How does a protein grip a surface where greasy side chains lie among hydroxyls, charges and exposed backbone? That is the problem posed by this site on fructose PTS transporter subunit IIA from Lachnospiraceae, and the binder facing it is a nanobody. All structures and effects on binding here are computed, and none has been tested experimentally.

Target: MLPMINRNCMIRENEPLNKAEIIEKMVNVFHTEGYLNDRDLFHKDILAREEVFSTYIGYGIGLPHGKSDAVKDAGIAVAKLKHPVTWNEASGESVDLILMIAVKAGEGNDLHLQVISKLSRLLMHEDFRDQLKNGDLDELHAVLTEKLS

Starting nanobody: QVQLVESGGGLVQAGGSLRLSCAASRRSSDFFAMAWFRQAPGKEREFVAKIRIDGGSTTYGDSVKGRFTISRDNAEYLVYLQMDSLKPEDTAVYYCAAIGLRLDYNHPEFFHYWGQGTQVTVSS

The predicted pose of the binder on its target:
Amino acid sequence: MLPMINRNCMIRENEPLNKAEIIEKMVNVFHTEGYLNDRDLFHKDILAREEVFSTYIGYGIGLPHGKSDAVKDAGIAVAKLKHPVTWNEASGESVDLILMIAVKAGEGNDLHLQVISKLSRLLMHEDFRDQLKNGDLDELHAVLTEKLS
Amino acid sequence: QVQLVESGGGLVQAGGSLRLSCAASRRSSDFFAMAWFRQAPGKEREFVAKIRIDGGSTTYGDSVKGRFTISRDNAEYLVYLQMDSLKPEDTAVYYCAAIGLRLDYNHPEFFHYWGQGTQVTVSS
């Protein structure tokens, strides 16, 4: 069973990308690291969730997430963006930090609610947001492992 | 710092009505949603009603649907819960709560700000 927080699922993106491009890149990271049984199905499920309502949660942070039968092991992928990406087309709101959440679909399983709620509670704190935005990827890995284990 | 203050609780006969109010501090104008929860003795907090700040969309718990109405006054940062056709089962401490991030969930764990609660007692 793969760990929920994996350093290899954390990337720094220095090139300007659009929303579709960075979502696809992060889905590919999950797949390469063995979190997905079906890369294309997971990608489709994330995009379907985005179509309901943008996952821009405030403070320049995107939280794309989805329960999917394509998920083998639950995980969080992180992208730190040098160039902000428009996350809500209607409002023009942009992100420079993305936390993508993969959770396996299943009856009675509230794991995705537990992960998202715990992460949201942490993200309300400015010092936690600053650690994620200003730290290097090794520091992000350490902080997320400590707070979400 | 965000503060939520409830008012309007009290004792009422079954079949009666009450209106609860929740005042939010002006520094908290960026809430995504505000909601009411309730907790009866020995039970977990139960979702009652939620209203989204950016469009007024409302959601209700099954046990109160059709009897309770949530509404807001944007200019005053006030949220109301109109409770009609009250039953003894509605007896609880009622809490105002708010979501600070744009996360549209009804579970208490997603609510970042909480009031101190107001008692509602419905006698038979």

Numbering runs sequentially along each chain, without an antibody scheme. Each candidate makes substitutions in the incumbent, the best nanobody so far.

We begin with F110Y, in CDR3, where the phenylalanine rests against the target's helical Leu113, Ile116 and Ser117. According to the model, binding is likely about unchanged, so the incumbent stays. Tyrosine keeps the same neighbors, suggesting that its hydroxyl adds little.

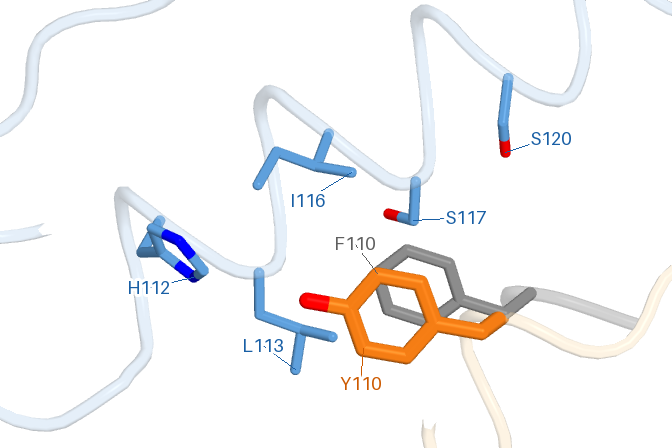
F110Y beside target Leu113, Ile116 and Ser117, with the old side chain gray, the new one orange and target residues blue. Here and below, any dashes link polar atoms that lie close in one sampled model; only those that persist from model to model count as bonds in the text.

L101W+F110L also alters CDR3's Leu101, which touches target Ile57, Tyr59, Ser120 and Met124. This candidate is predicted to engage less strongly than the incumbent and is dropped. Leu110 keeps the ring's partners, while Trp101 gains target Leu63, Ile116 and Leu123 but loses Tyr59. Its bulk may disturb the fit, though neither substitution is isolated.

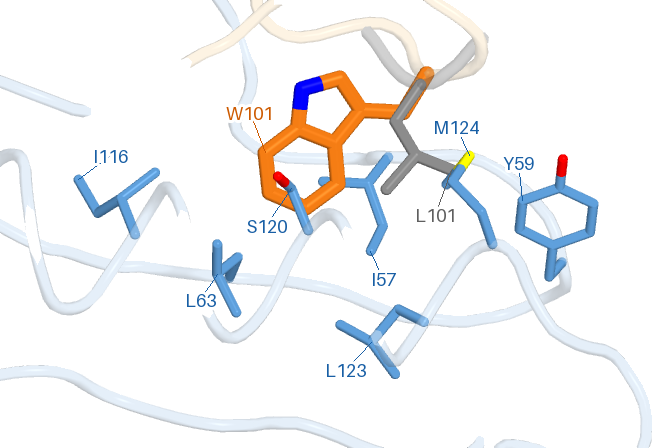
L101W among target Ile57, Tyr59, Leu63 and Met124.

R52W+R102W replaces two arginines. In CDR2, Arg52 grazes target Phe53; in CDR3, Arg102 lies against target Tyr56 and Ile57, pairs backbones with Ile57 and forms a salt bridge with Glu93. Against the incumbent, the prediction is far worse. No reliable pose emerges, so contacts cannot explain the loss.

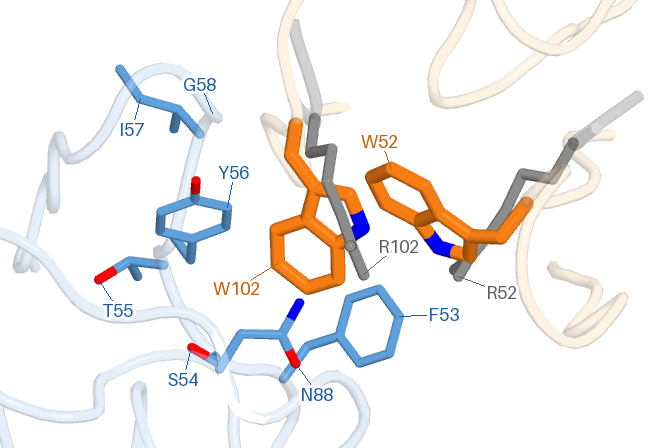
R52W+R102W near target Phe53, Tyr56 and Ile57.

In P108T+E109V, CDR3's original proline only brushes target Arg121, while the glutamate hydrogen-bonds to target Ser117 and, through its backbone, Arg121. The model suggests greatly diminished binding and cannot place the nanobody confidently. Two adjacent beta-branched residues might distort the loop.

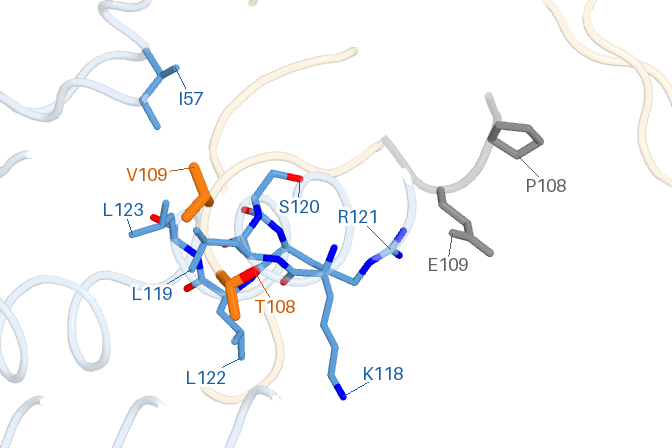
P108T+E109V laid onto the earlier pose, near target Ser120 and Arg121.

F110G removes the ring that covers target Leu113, Ile116 and Ser117. This candidate is expected to bind far less strongly than the incumbent. Its pose is uncertain, but glycine plausibly both leaves the nonpolar patch bare and loosens CDR3.

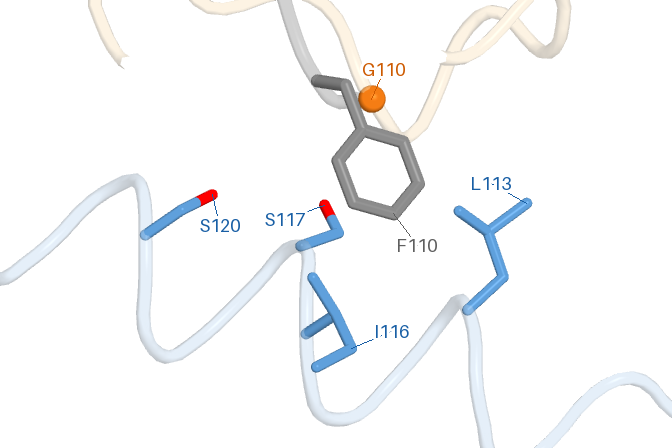
F110G opposite target Leu113, Ile116 and Ser117.

E109L exchanges the glutamate bonded to target Ser117 for a hydrocarbon side chain. The computed verdict is better, making this the incumbent. Leu109 gives up that bond, keeps the backbone bond to target Arg121 and meets target Leu113. Nonpolar packing probably suits this spot better than a charge that is costly to desolvate.

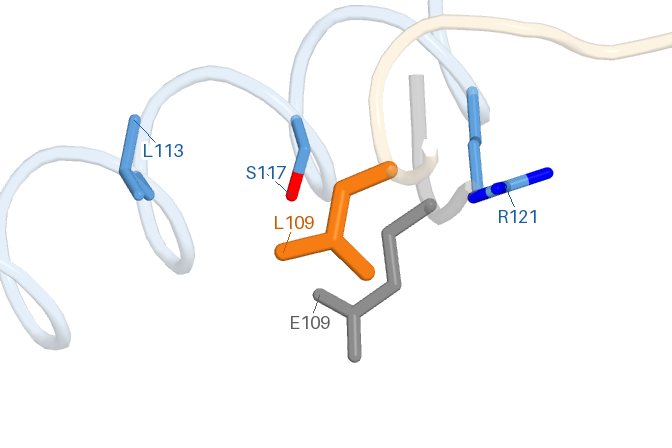
E109L with target Leu113, Ser117 and Arg121.

R102Y replaces an arginine that now contacts target Phe53, Tyr56 and Ile57 and bonds to the backbones of the latter two. By the model's account, binding likely weakens, so arginine stays. Tyrosine preserves the backbone pairing with target Ile57 but loses Phe53 and the Tyr56 bond, perhaps lacking arginine's flexible reach and multiple donors.

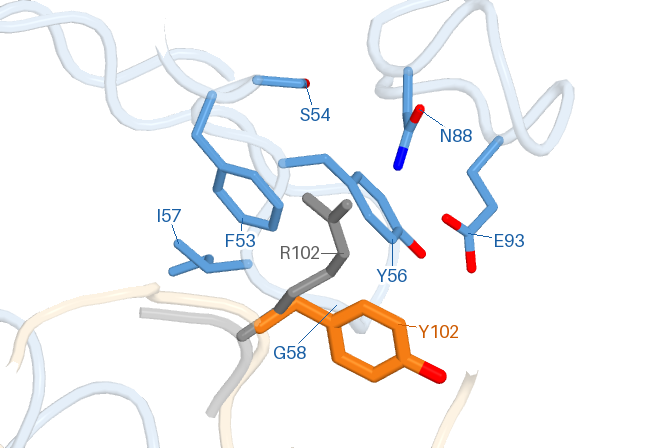
R102Y against target Phe53, Tyr56 and Ile57.

G100A+F110L changes a CDR3 glycine that skims target Met124 and the ring over target Leu113, Ile116 and Ser117. The candidate is predicted to engage more strongly than the incumbent and replaces it. Ala100 makes no lasting contact, Leu110 holds target Leu113 and Ile116, and the backbone of binder Leu109 gains a bond to target Ser117. Alanine may stiffen the loop or leucine may fit better; the credit cannot be divided.

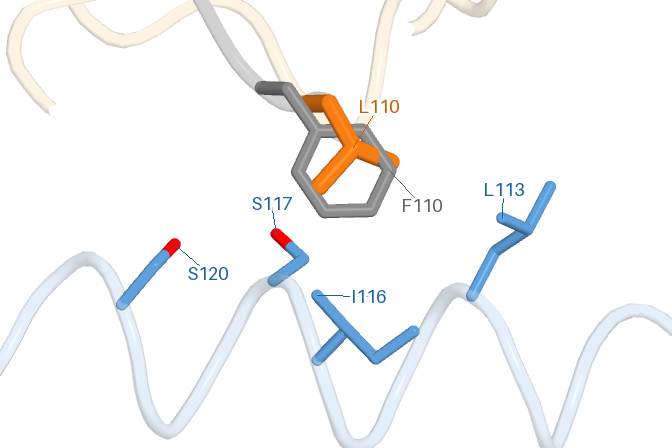
F110L beside target Leu113, Ile116 and Ser117.

D30R+A100G+R102Y alters CDR1's Asp30 and CDR3's Ala100, neither in steady contact, plus the arginine on target Phe53, Tyr56 and Ile57. Relative to the incumbent, the modeled result is far worse. Arg30 and Gly100 find no stable partner, and Tyr102 again loses target Phe53 and the Tyr56 bond. Restored glycine flexibility could compound that cost.

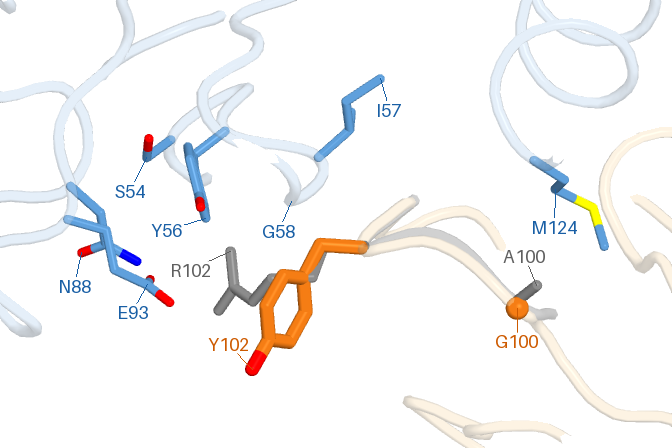
A100G+R102Y with target Tyr56, Ile57 and Met124.

Y105L replaces a CDR3 tyrosine that hydrogen-bonds to target His65 and leans on target Leu113. The model indicates that binding likely falls sharply. Leu105 has no steady partner, and the binder also loses contacts with target Phe53 and Leu123, although the Glu93 salt bridge returns. Tyrosine's length and hydroxyl seem to anchor the loop.

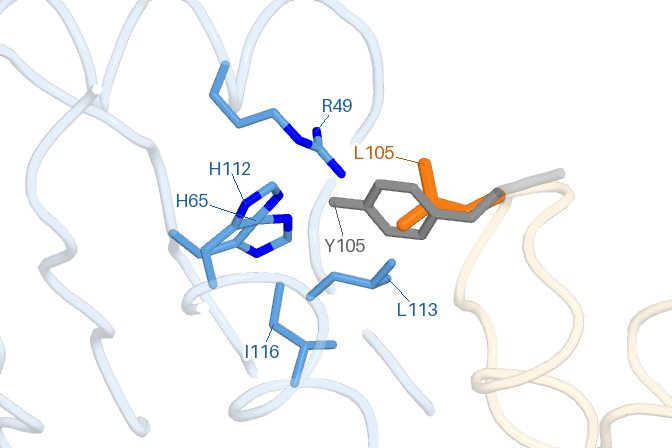
Y105L near target Arg49, His65 and Leu113.

G55D+L103I+H107E changes a CDR2 glycine without steady contacts and two CDR3 residues, Leu103 on target Ile57 and His107 on target Leu113. This candidate is expected to bind more strongly and becomes the incumbent. Ile103 adds target Ile116, Glu107 retains target Leu113, and Asp55 remains unengaged. Binder Leu109 also gains packing on target Gln114 and Ser117. Isoleucine's branching may improve the fit, but no substitution is tested alone.

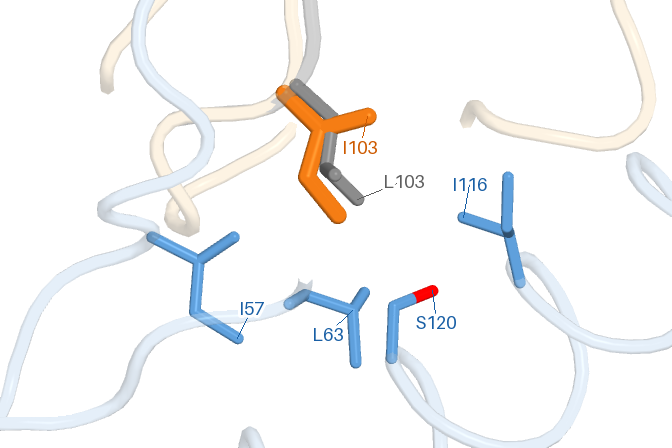
L103I with target Ile57, Leu63 and Ile116.

R102E+E107Y+H112D replaces the arginine along the target's Phe53 to Ile57 loop, the glutamate on target Leu113, and CDR3's His112, which bonds to target Ser120 and touches Arg121 and Met124. The prediction falls far below the incumbent, with no dependable pose. Glutamate cannot donate arginine's side-chain hydrogen bonds, which is one possible cause.

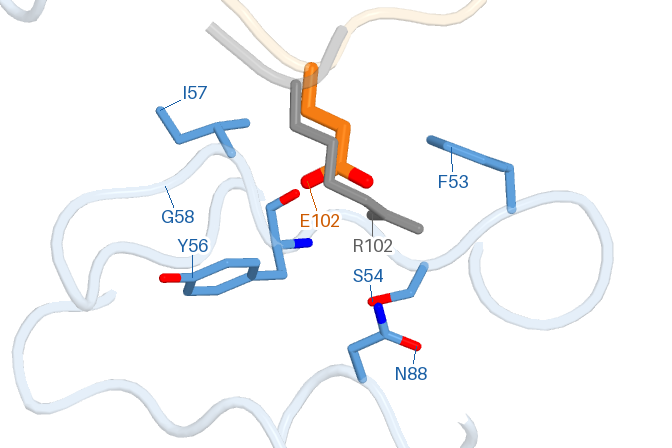
R102E laid onto the earlier pose, beside target Phe53, Ser54, Tyr56 and Ile57.

L101M+Y105F+Y113V lies within CDR3. Leu101 touches target Tyr59, Ser120, Leu123 and Met124; Tyr105 bonds to target Arg49 and His65; and Tyr113 rests on target Met124. Modeling points to much weaker binding and yields no trustworthy arrangement. Losing the Tyr105 hydroxyl could matter, as could altered packing around target Met124.

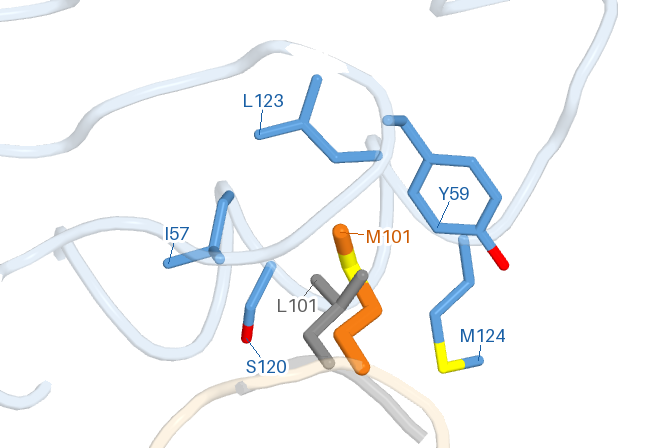
L101M among target Tyr59, Ser120, Leu123 and Met124.

L101D+D104P+L110M changes the same leucine, nearby Asp104 on target Phe53, and Leu110 on target Leu113, Ile116 and Ser117. The candidate is computed to engage far less strongly than the incumbent, and its placement is unresolved. A carboxylate in greasy surroundings and a proline constraining the backbone are both plausible liabilities.

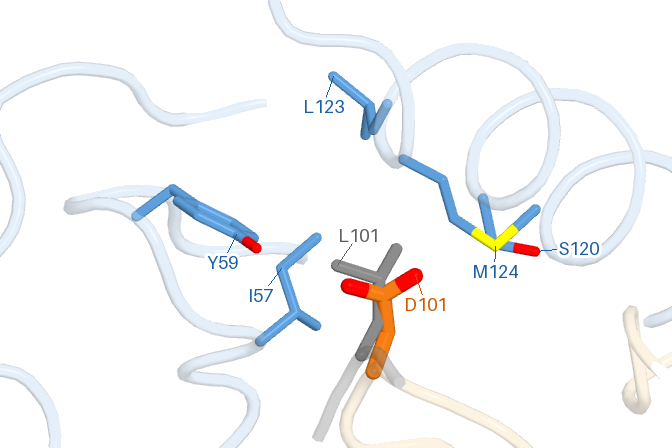
L101D laid onto the earlier pose, among target Tyr59, Leu123 and Met124.

I53W+I103L+L109A alters CDR2's Ile53, which has no steady partner, Ile103 on target Ile57 and Ile116, and Leu109 on target Leu113, Gln114 and Ser117. Compared with the incumbent, the predicted outcome is far worse. Trp53 gains no lasting contact, Leu103 loses target Ile116, and Ala109 keeps only its backbone bonds. Thinner helix packing may contribute, along with Arg102's lost bonds to target Ser54 and Tyr56.

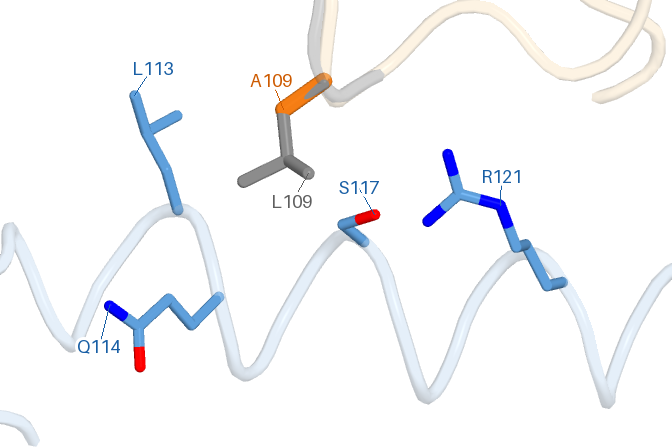
L109A opposite target Leu113, Gln114, Ser117 and Arg121.

R52S+L101R+Y113Q replaces Arg52 on target Phe53, Leu101 among target Tyr59, Ser120, Leu123 and Met124, and Tyr113 on target Met124. From the model, binding likely drops steeply. Without a credible pose the cause is uncertain, though burying arginine in leucine's place should be costly.

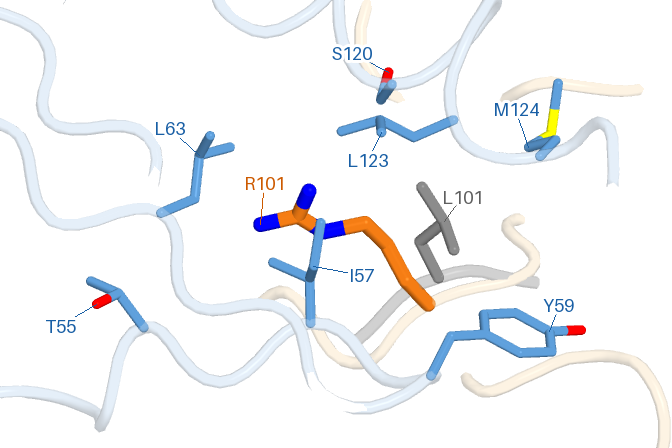
L101R laid onto the earlier pose, near target Tyr59, Leu123 and Met124.

The best design overall carries G55D+G100A+L103I+H107E+E109L+F110L. It is predicted to bind far better than the start, with a confidently modeled interface.

Final nanobody: QVQLVESGGGLVQAGGSLRLSCAASRRSSDFFAMAWFRQAPGKEREFVAKIRIDDGSTTYGDSVKGRFTISRDNAEYLVYLQMDSLKPEDTAVYYCAAIALRIDYNEPLLFHYWGQGTQVTVSS

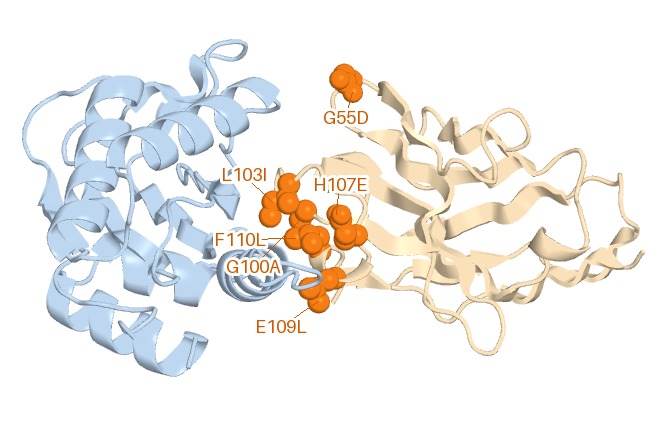
The whole final complex, with the target pale blue, the binder pale orange and side chains that differ from the start as orange spheres.

The predictions favor a CDR3 that combines aliphatic packing with well-placed polar groups. On the nonpolar side, they favor Leu101 beside target Tyr59, Leu123 and Met124, Ile103 between target Ile57 and Ile116, and Leu109 on the target helix. Binder position 110 accepts leucine or an aromatic ring, and Ala100 may help shape the loop.

On the polar side, they favor Arg102 for bonding to the target loop's backbone and Tyr105 for reaching target Arg49 and His65. Binder His112 and Tyr113 cover target Met124, although their value, like the preferences at 100, 101 and 103, rests on combined substitutions. The clearest things to avoid are glycine at 110, leucine at 105 and tyrosine at 102. More tentatively, the predictions also disfavor a charge at 101 and a very small side chain at 109.